# Shaping a nanobody interface against FliW

The bacterial flagellar assembly factor FliW poses a problem of mixed chemistry. The site considered here is mostly loops, where greasy side chains lie among charged groups and polar backbone atoms. A binder has to cover nonpolar surface without stripping water from polar groups that it cannot pair with.

FliW target sequence: MSMQTTRFGKVEIDDSQVLTLPSGLLGFSNERHFVLLNDEEPESPFQWLHSMDTPDLAFVVMAPTYAYSDYHINLNEDHLRKLEAESADQIQVRCILTMARELSSITINLQGPILLNLEKRIGMQLVIPDGKYNTRHPLFGEQSASSSERKEQNSEKLHGKNKRKAVS

Starting nanobody (VHH) sequence: QVKLQQSGGGLVQPGGSLRLSCAASESISNILFMGWYRQAPGNQRELVATIMVVGQTHYADSVKGRFTISRDNAKNTVYLQMNNLEPGDTAVYYCNLVLLDEDDDLAQYWGQGTQVTVSS

Computed backbone of the complex, before any changes:
Amino acid sequence: MSMQTTRFGKVEIDDSQVLTLPSGLLGFSNERHFVLLNDEEPESPFQWLHSMDTPDLAFVVMAPTYAYSDYHINLNEDHLRKLEAESADQIQVRCILTMARELSSITINLQGPILLNLEKRIGMQLVIPDGKYNTRHPLFGEQSASSSERKEQNSEKLHGKNKRKAVS
Amino acid sequence: QVKLQQSGGGLVQPGGSLRLSCAASESISNILFMGWYRQAPGNQRELVATIMVVGQTHYADSVKGRFTISRDNAKNTVYLQMNNLEPGDTAVYYCNLVLLDEDDDLAQYWGQGTQVTVSS
């Protein structure tokens, strides 16, 4: 099948690519059918969650662990049932980006992750209540840069107690 | 428009090391991510490592502790230091660049690929 899009023009979609979000997204509860598009290649950090029905409605999404390696959510039995999943391992997570011309102004919504069962082609948006995450985390900010980089680089010889990065 | 030129790679014995390099043909101010992917025969292309413009890194589980991604901020060059190589690391390695274009749209570019072969 094909759909008309403002950004990509006419796009050919296989029926097996259609994702159903029975409750839609926050602020878009009547948009229930989406497709996950890439610009050129699968495996890009960035994807487009595009409405099947509304040509100019798409969300830039990304797996949050690209920027926040410790990102974690707890799924309960009700979540797994709604996603037709036997375990959390079957669920992929995408978070919506708010794009901006200034890199420091680009944010990621860690409080409202989109949960996808790509085998069953069903998804839902979850709202995390615990206050650990918010809807406007900097994507290119100091917090995202410091936590993961320090973990990945602390195997080097260190001087002092702060385990300063030593690049070899 | 942007060209990515890869260098490095080759044949190495298990336990050896290689360093891959990937340089953009031009100075680019709007880079979001640079990274490395690999593709072995008969497999899908898979992520190896990424580095955000602000230095945040991400690694596939299979390479953590053995591979290190880094960049030269002044030259838009990304490196992959591969240590303690195993036969399972044999693949064509591709560098990747993600940026914002003039219309604030995401665009990505791929290097030409370089073969890494780990053979006893």

All structures and outcomes here are model predictions, untested by experiment. Residues are numbered sequentially along each chain, not by an antibody scheme. Mutations are always in the binder, and each variant is built on and compared with the baseline, the best design so far.

## The binder's three CDR loops

The starting design has no reliable pose on FliW, so its residues have no known partners. His58Thr + Leu106Met puts a smaller polar residue in CDR2 and a more flexible one in CDR3. The variant ranks worse, and its placement remains too uncertain to suggest why.

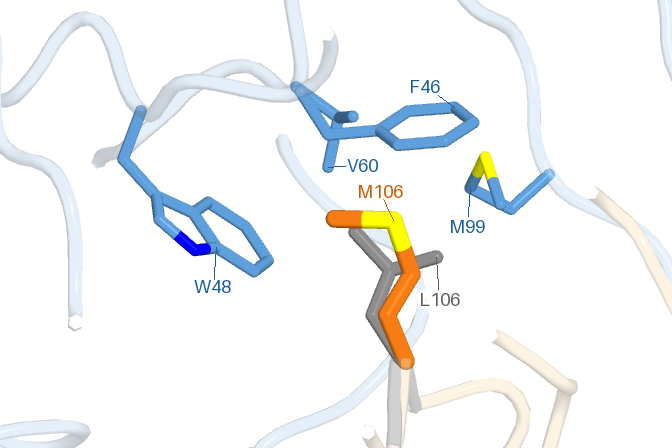
Leu106Met near target Phe46, Trp48 and Met99, with the old binder laid onto the new pose; the old side chain is gray, the new one orange and target residues blue. The close-ups each come from a single predicted structure, whose polar contacts are dashed; the discussion ignores those that don't recur across predictions.

Phe33Lys + Thr57Ser + Leu106Arg touches all three loops and trades two hydrophobic residues for positive charges. It underperforms in silico, again without a defined pose. Losing nonpolar surface may be the cost.

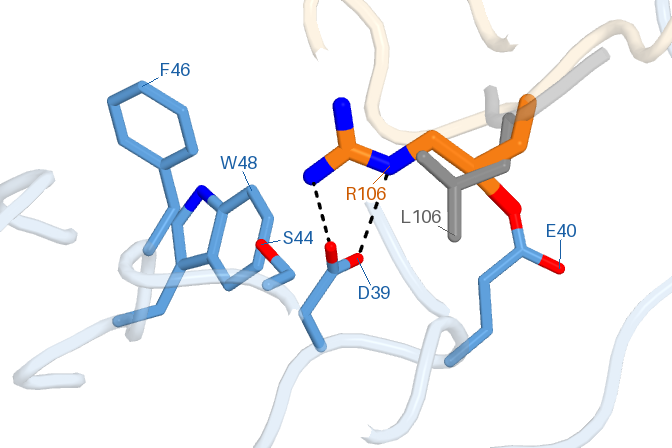
Leu106Arg near target Asp39, Phe46 and Trp48, with the old binder laid onto the new pose.

Val53Gly + Asp105Glu removes a CDR2 side chain and lengthens a CDR3 acid. The ranking is essentially unchanged, no clear pose emerges, and the starting design stays as the baseline.

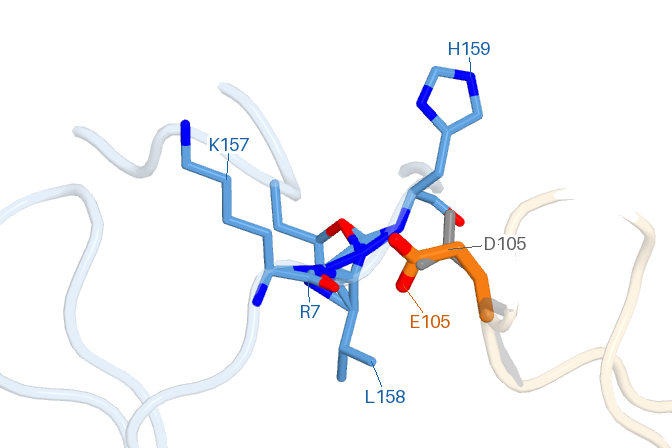
Asp105Glu near target Arg7, Lys157 and His159, with the old binder laid onto the new pose.

Glu102Trp + Leu106His places two aromatic rings in CDR3. This variant is predicted to bind worse, and it offers no trustworthy contacts to explain the loss.

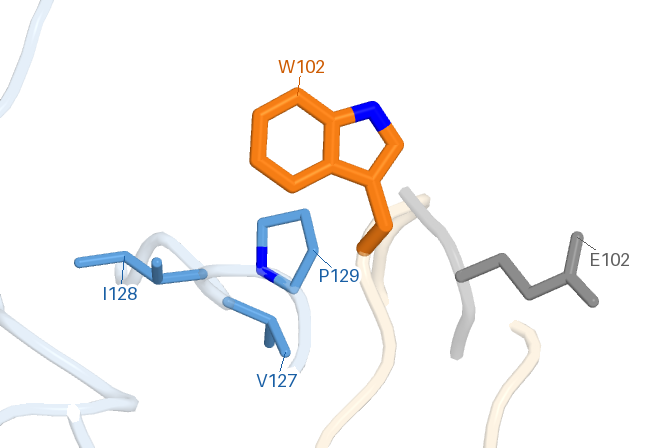
Glu102Trp near target Val127, Ile128 and Pro129, with the old binder laid onto the new pose.

Phe33Tyr + Met52Leu adds a hydroxyl in CDR1 and a branch in CDR2. Conservative as these mutations are, the pair ranks worse. The pose is still unresolved, leaving the cause unknown.

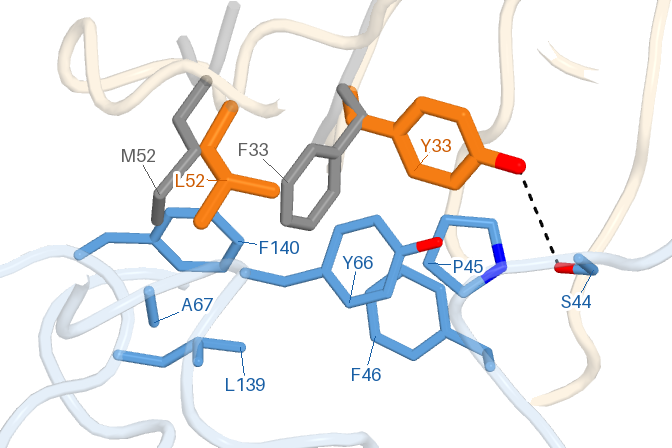
Phe33Tyr + Met52Leu near target Pro45, Phe46, Tyr66 and Phe140.

## CDR2 and the acidic stretch of CDR3

Val53Gly + Asp104Leu pairs the CDR2 glycine with a hydrophobic residue in a run of CDR3 acids, where neither old residue has an assignable contact. The variant outperforms the start in silico and becomes the baseline. A defined pose appears, with binder Leu104 against FliW Ala100 and Arg101, and Gly53 just grazing FliW Phe140.

Leucine can cover an alanine methyl and the hydrocarbon stem of an arginine, so even a charged target residue offers nonpolar surface. Since Val53Gly brought no gain alongside Asp105Glu, Leu104 is the likelier contributor, though it is never tried alone.

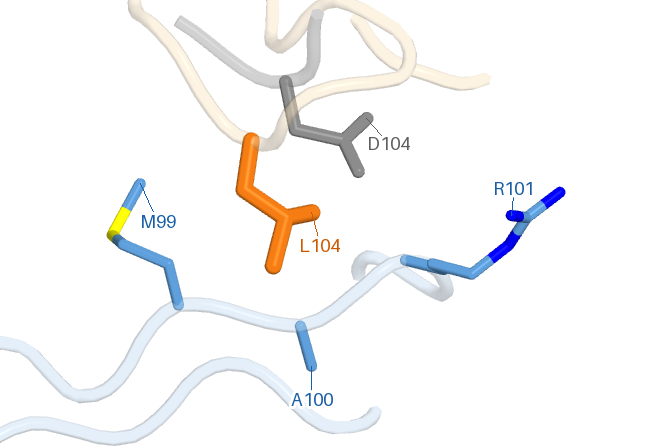
Asp104Leu beside target Met99, Ala100 and Arg101.

## The surface around FliW Phe46 and Tyr66

In this baseline, binder Asn30 and Ile31 brush FliW Leu103, with Ile31 also skimming Phe140, while binder Leu106 lies on FliW Phe46 and Trp48. Asn30His + Ile31Leu + Leu106Ile changes all three. It ranks worse, and the pose becomes uncertain. Isoleucine branches closer to the backbone than leucine and may fit the rings less well, but the CDR1 mutations could equally be responsible.

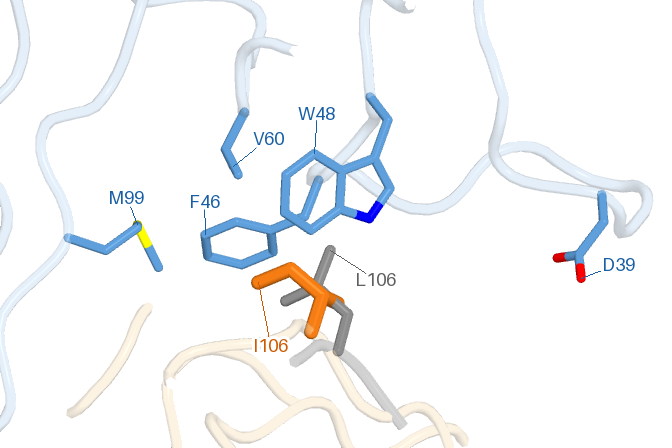
Leu106Ile near target Phe46, Trp48, Val60 and Met99.

Met52Phe + Gly53Gln enlarges two CDR2 neighbours. Binder Met52 nestles among FliW Met62, Tyr66, Leu139 and Phe140, and Gly53 sits at the edge of that last ring. Predicted binding is worse, with no dependable pose. A flexible methionine may adapt to this cluster more readily than a rigid ring, or glutamine may crowd it.

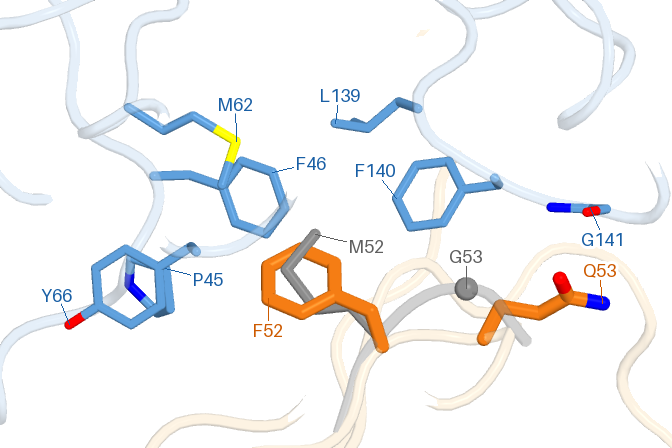
Met52Phe + Gly53Gln near target Met62, Tyr66, Leu139 and Phe140, with the variant laid onto the earlier design's pose.

Leu32Val + Phe33Trp resizes two CDR1 residues: Leu32 spans FliW Phe46 and Phe140, and Phe33 rests on FliW Pro45 and Phe46. The variant underperforms in silico and loses its defined placement. Valine may fall short of the rings, while tryptophan may need more room than is available.

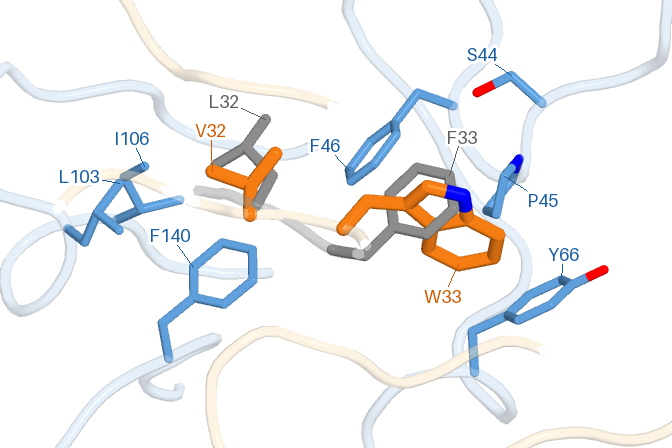
Leu32Val + Phe33Trp near target Pro45, Phe46 and Phe140, with the variant laid onto the earlier design's pose.

Ser29Met + Thr50Tyr + Met52Tyr adds bulk where binder Ser29 grazes FliW Leu103, Thr50 grazes FliW Tyr66, and Met52 occupies the hydrophobic cluster. It ranks far worse. No reliable contacts remain to examine, but two neighbouring tyrosines could plausibly overfill the space.

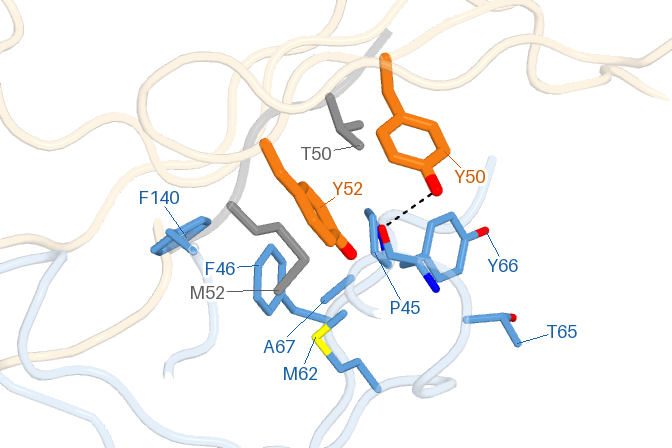
Thr50Tyr + Met52Tyr near target Phe46, Met62, Tyr66 and Phe140.

Thr50Lys + Leu104Gln replaces the light contact with FliW Tyr66 and the leucine covering FliW Ala100 and Arg101. This variant is predicted to bind far worse and has no settled pose. Glutamine would weaken the nonpolar contact, and lysine may bring an unpaired charge into the interface; the two effects cannot be separated.

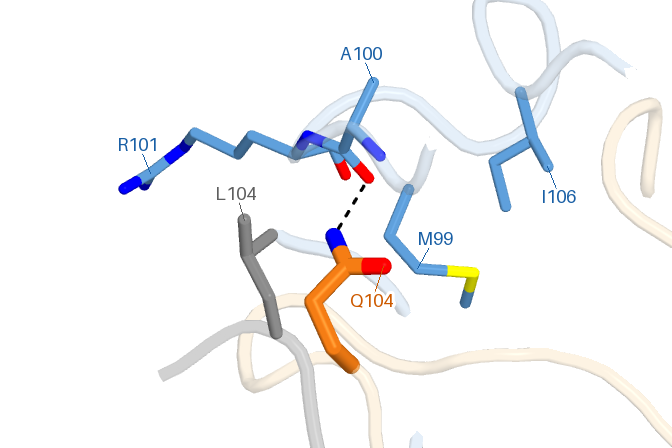
Leu104Gln near target Met99, Ala100 and Arg101.

## The FliW loop around Gly141

Val54Asp is a single mutation at a CDR2 position that makes only glancing contact with FliW Gly141. It ranks far better and becomes the baseline. The pose shifts, bringing Asp54 against FliW Phe140 and Ser144. Binder Gln56 gains a hydrogen bond to the backbone of FliW Ala67, binder Gln108 gains one to FliW Asp39, and binder Trp110 meets FliW Glu41. Binder Met52 loses contact with FliW Leu139.

The credit belongs to this mutation, though its effect appears to spread across the interface. A short polar side chain probably suits the exposed backbone and serine of this loop better than valine, letting the whole nanobody settle differently.

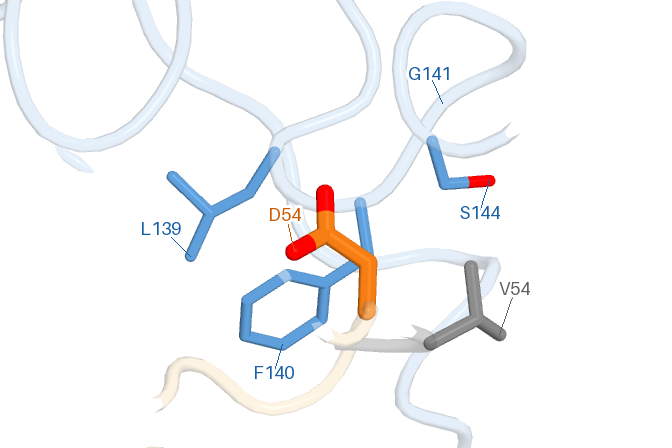
Val54Asp near target Phe140, Gly141 and Ser144, with the old binder laid onto the new pose.

Ile28Val + Gln56Lys shortens a CDR1 residue with no steady partner and replaces the glutamine that touches and hydrogen-bonds to FliW Ala67. The pair outperforms the baseline in silico and is carried forward. Val28 still has no lasting contact, and Lys56 stays against Ala67 without the hydrogen bond. In the shifted pose, binder Leu100 reaches FliW Leu103. That added packing may help, but the local contacts do not explain the gain.

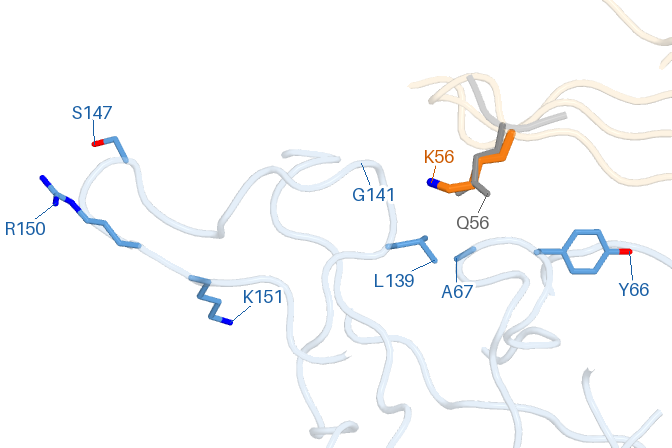
Gln56Lys near target Tyr66, Ala67, Leu139 and Gly141.

## CDR3 and the FliW surface around Trp48

Asn30Ser + Leu32Gly + Leu106Arg alters the light contact of binder Asn30 with FliW Leu103, the packing of Leu32 on FliW Phe46 and Phe140, and that of Leu106, now on FliW Trp48. The variant ranks far worse.

Yet Arg106 looks well connected. It forms a salt bridge with FliW Asp39, hydrogen-bonds to the target's Asn38, Ser44 and Phe46 backbone, and lies along Phe46 and Trp48. Ser30 still brushes FliW Leu103, but Gly32 keeps only a faint contact with FliW Phe140. As the pose shifts, binder Phe33 and Thr50 gain packing, while binder Leu100, Glu102 and Leu104 lose contacts with FliW Leu103, Arg101 and Ala100, respectively. Polar bonds must repay the cost of displacing water, and these apparently cannot offset the losses at position 32 and along CDR3.

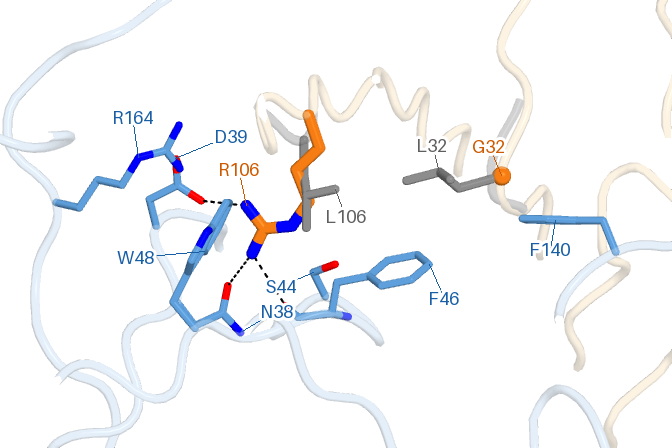
Leu32Gly + Leu106Arg near target Asp39, Phe46, Trp48 and Phe140, with the old binder laid onto the new pose.

His58Phe + Glu102Asp + Asp105Asn changes three engaged residues. Binder His58 rests on FliW Tyr66, Glu102 makes a backbone hydrogen bond with FliW Arg101, and Asp105 forms a salt bridge with FliW Arg7. The variant is predicted to bind better and becomes the baseline.

Phe58 and Asp102 preserve their predecessors' contacts, and Asn105 exchanges the salt bridge for a hydrogen bond to Arg7. Binder Met52 regains FliW Leu139, while binder Lys56 adds packing on FliW Tyr68 and a hydrogen bond to the Leu139 backbone. A less polar ring may suit Tyr66, and an exposed salt bridge may be cheap to give up, but no mutation can be credited individually.

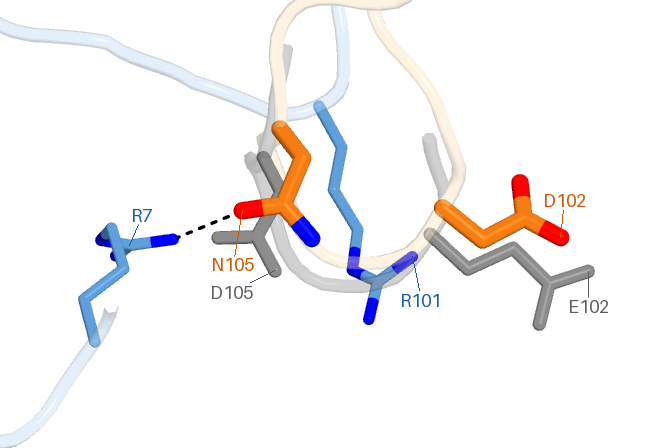
Glu102Asp + Asp105Asn beside target Arg101 and Arg7.

Leu106Pro alone replaces the leucine that now sits on FliW Phe46. It underperforms in silico by a wide margin. Pro106 actually reaches more of the target, touching Phe46, Trp48, Val60 and Met99, and binder Phe33, Val98 and Asn105 gain packing too. However, binder Lys56 loses FliW Tyr68 and a hydrogen bond to the FliW Glu142 backbone, and binder Phe58 loses FliW Tyr66. Proline restricts the backbone and may reshape CDR3 at the expense of CDR2's fit.

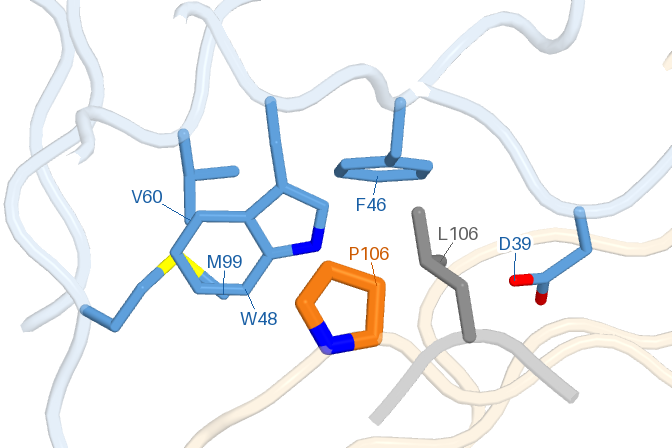
Leu106Pro among target Phe46, Trp48, Val60 and Met99.

Ser29Pro + Leu106Pro combines that mutation with a proline at a CDR1 position that currently has no stable contact. Again the result ranks far worse. Pro29 finds no partner, and Pro106 meets FliW Phe46 and Val60. The shifted pose adds packing for binder Val98 and Asn105, but the same Lys56 contacts disappear and binder Tyr37 leaves FliW Pro42. Pro106 is probably enough to account for the drop.

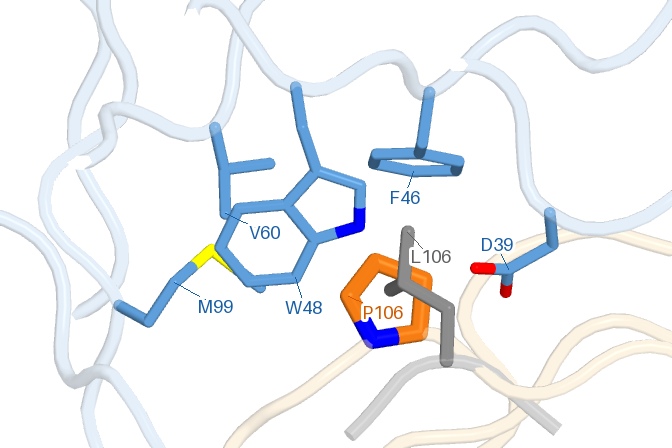
Leu106Pro near target Asp39, Phe46, Trp48 and Val60.

## What FliW wants from a binder

The best design overall carries Ile28Val + Val53Gly + Val54Asp + Gln56Lys + His58Phe + Glu102Asp + Asp104Leu + Asp105Asn. It ranks far better than the start, and its interface is predicted with confidence.

Final nanobody sequence: QVKLQQSGGGLVQPGGSLRLSCAASESVSNILFMGWYRQAPGNQRELVATIMGDGKTFYADSVKGRFTISRDNAKNTVYLQMNNLEPGDTAVYYCNLVLLDDDLNLAQYWGQGTQVTVSS

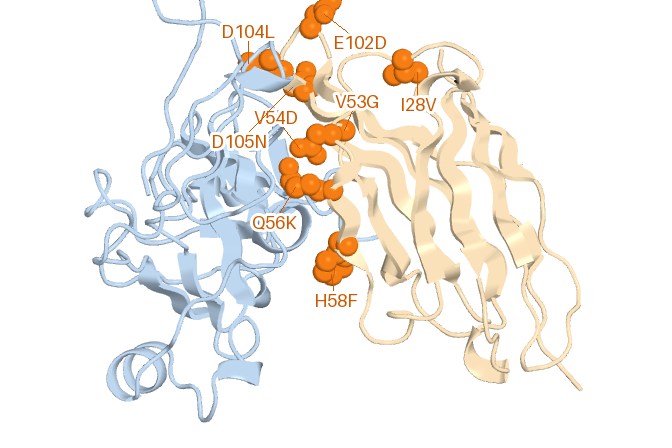
The whole final complex, with FliW pale blue, the binder pale orange and side chains that differ from the start as orange spheres.

The predictions favor a hydrophobic center built from the original residues. Binder Leu32, Phe33 and Leu106 gather around FliW Phe46, while Leu32 and the flexible Met52 cover FliW Phe140. An aromatic ring at binder position 58 joins framework Leu47 on FliW Tyr66, and framework Tyr37, Arg45 and Trp110 surround FliW Pro42. In CDR3, aliphatic side chains suit positions 100 and 104, covering FliW Met99, Leu103, Ala100 and Arg101.

At the rim, the predictions favor polar groups that meet the target backbone. Aspartate at binder position 54 has the clearest support, and in the final model it hydrogen-bonds to the backbone of FliW Gly141. Binder Lys56 does likewise with FliW Leu139 and Glu142, while a neutral Asn105 suffices for FliW Arg7.

The clearest thing to avoid is proline at binder position 106. Evidence from combined mutations also argues against other replacements of Leu106, shrinking Leu32, altering Phe33 or Met52, bulk or charge at position 50, and a polar residue at 104. Extra contacts at one position are a poor guide on their own, because the predictions favor designs that keep both CDR2 and CDR3 seated on FliW.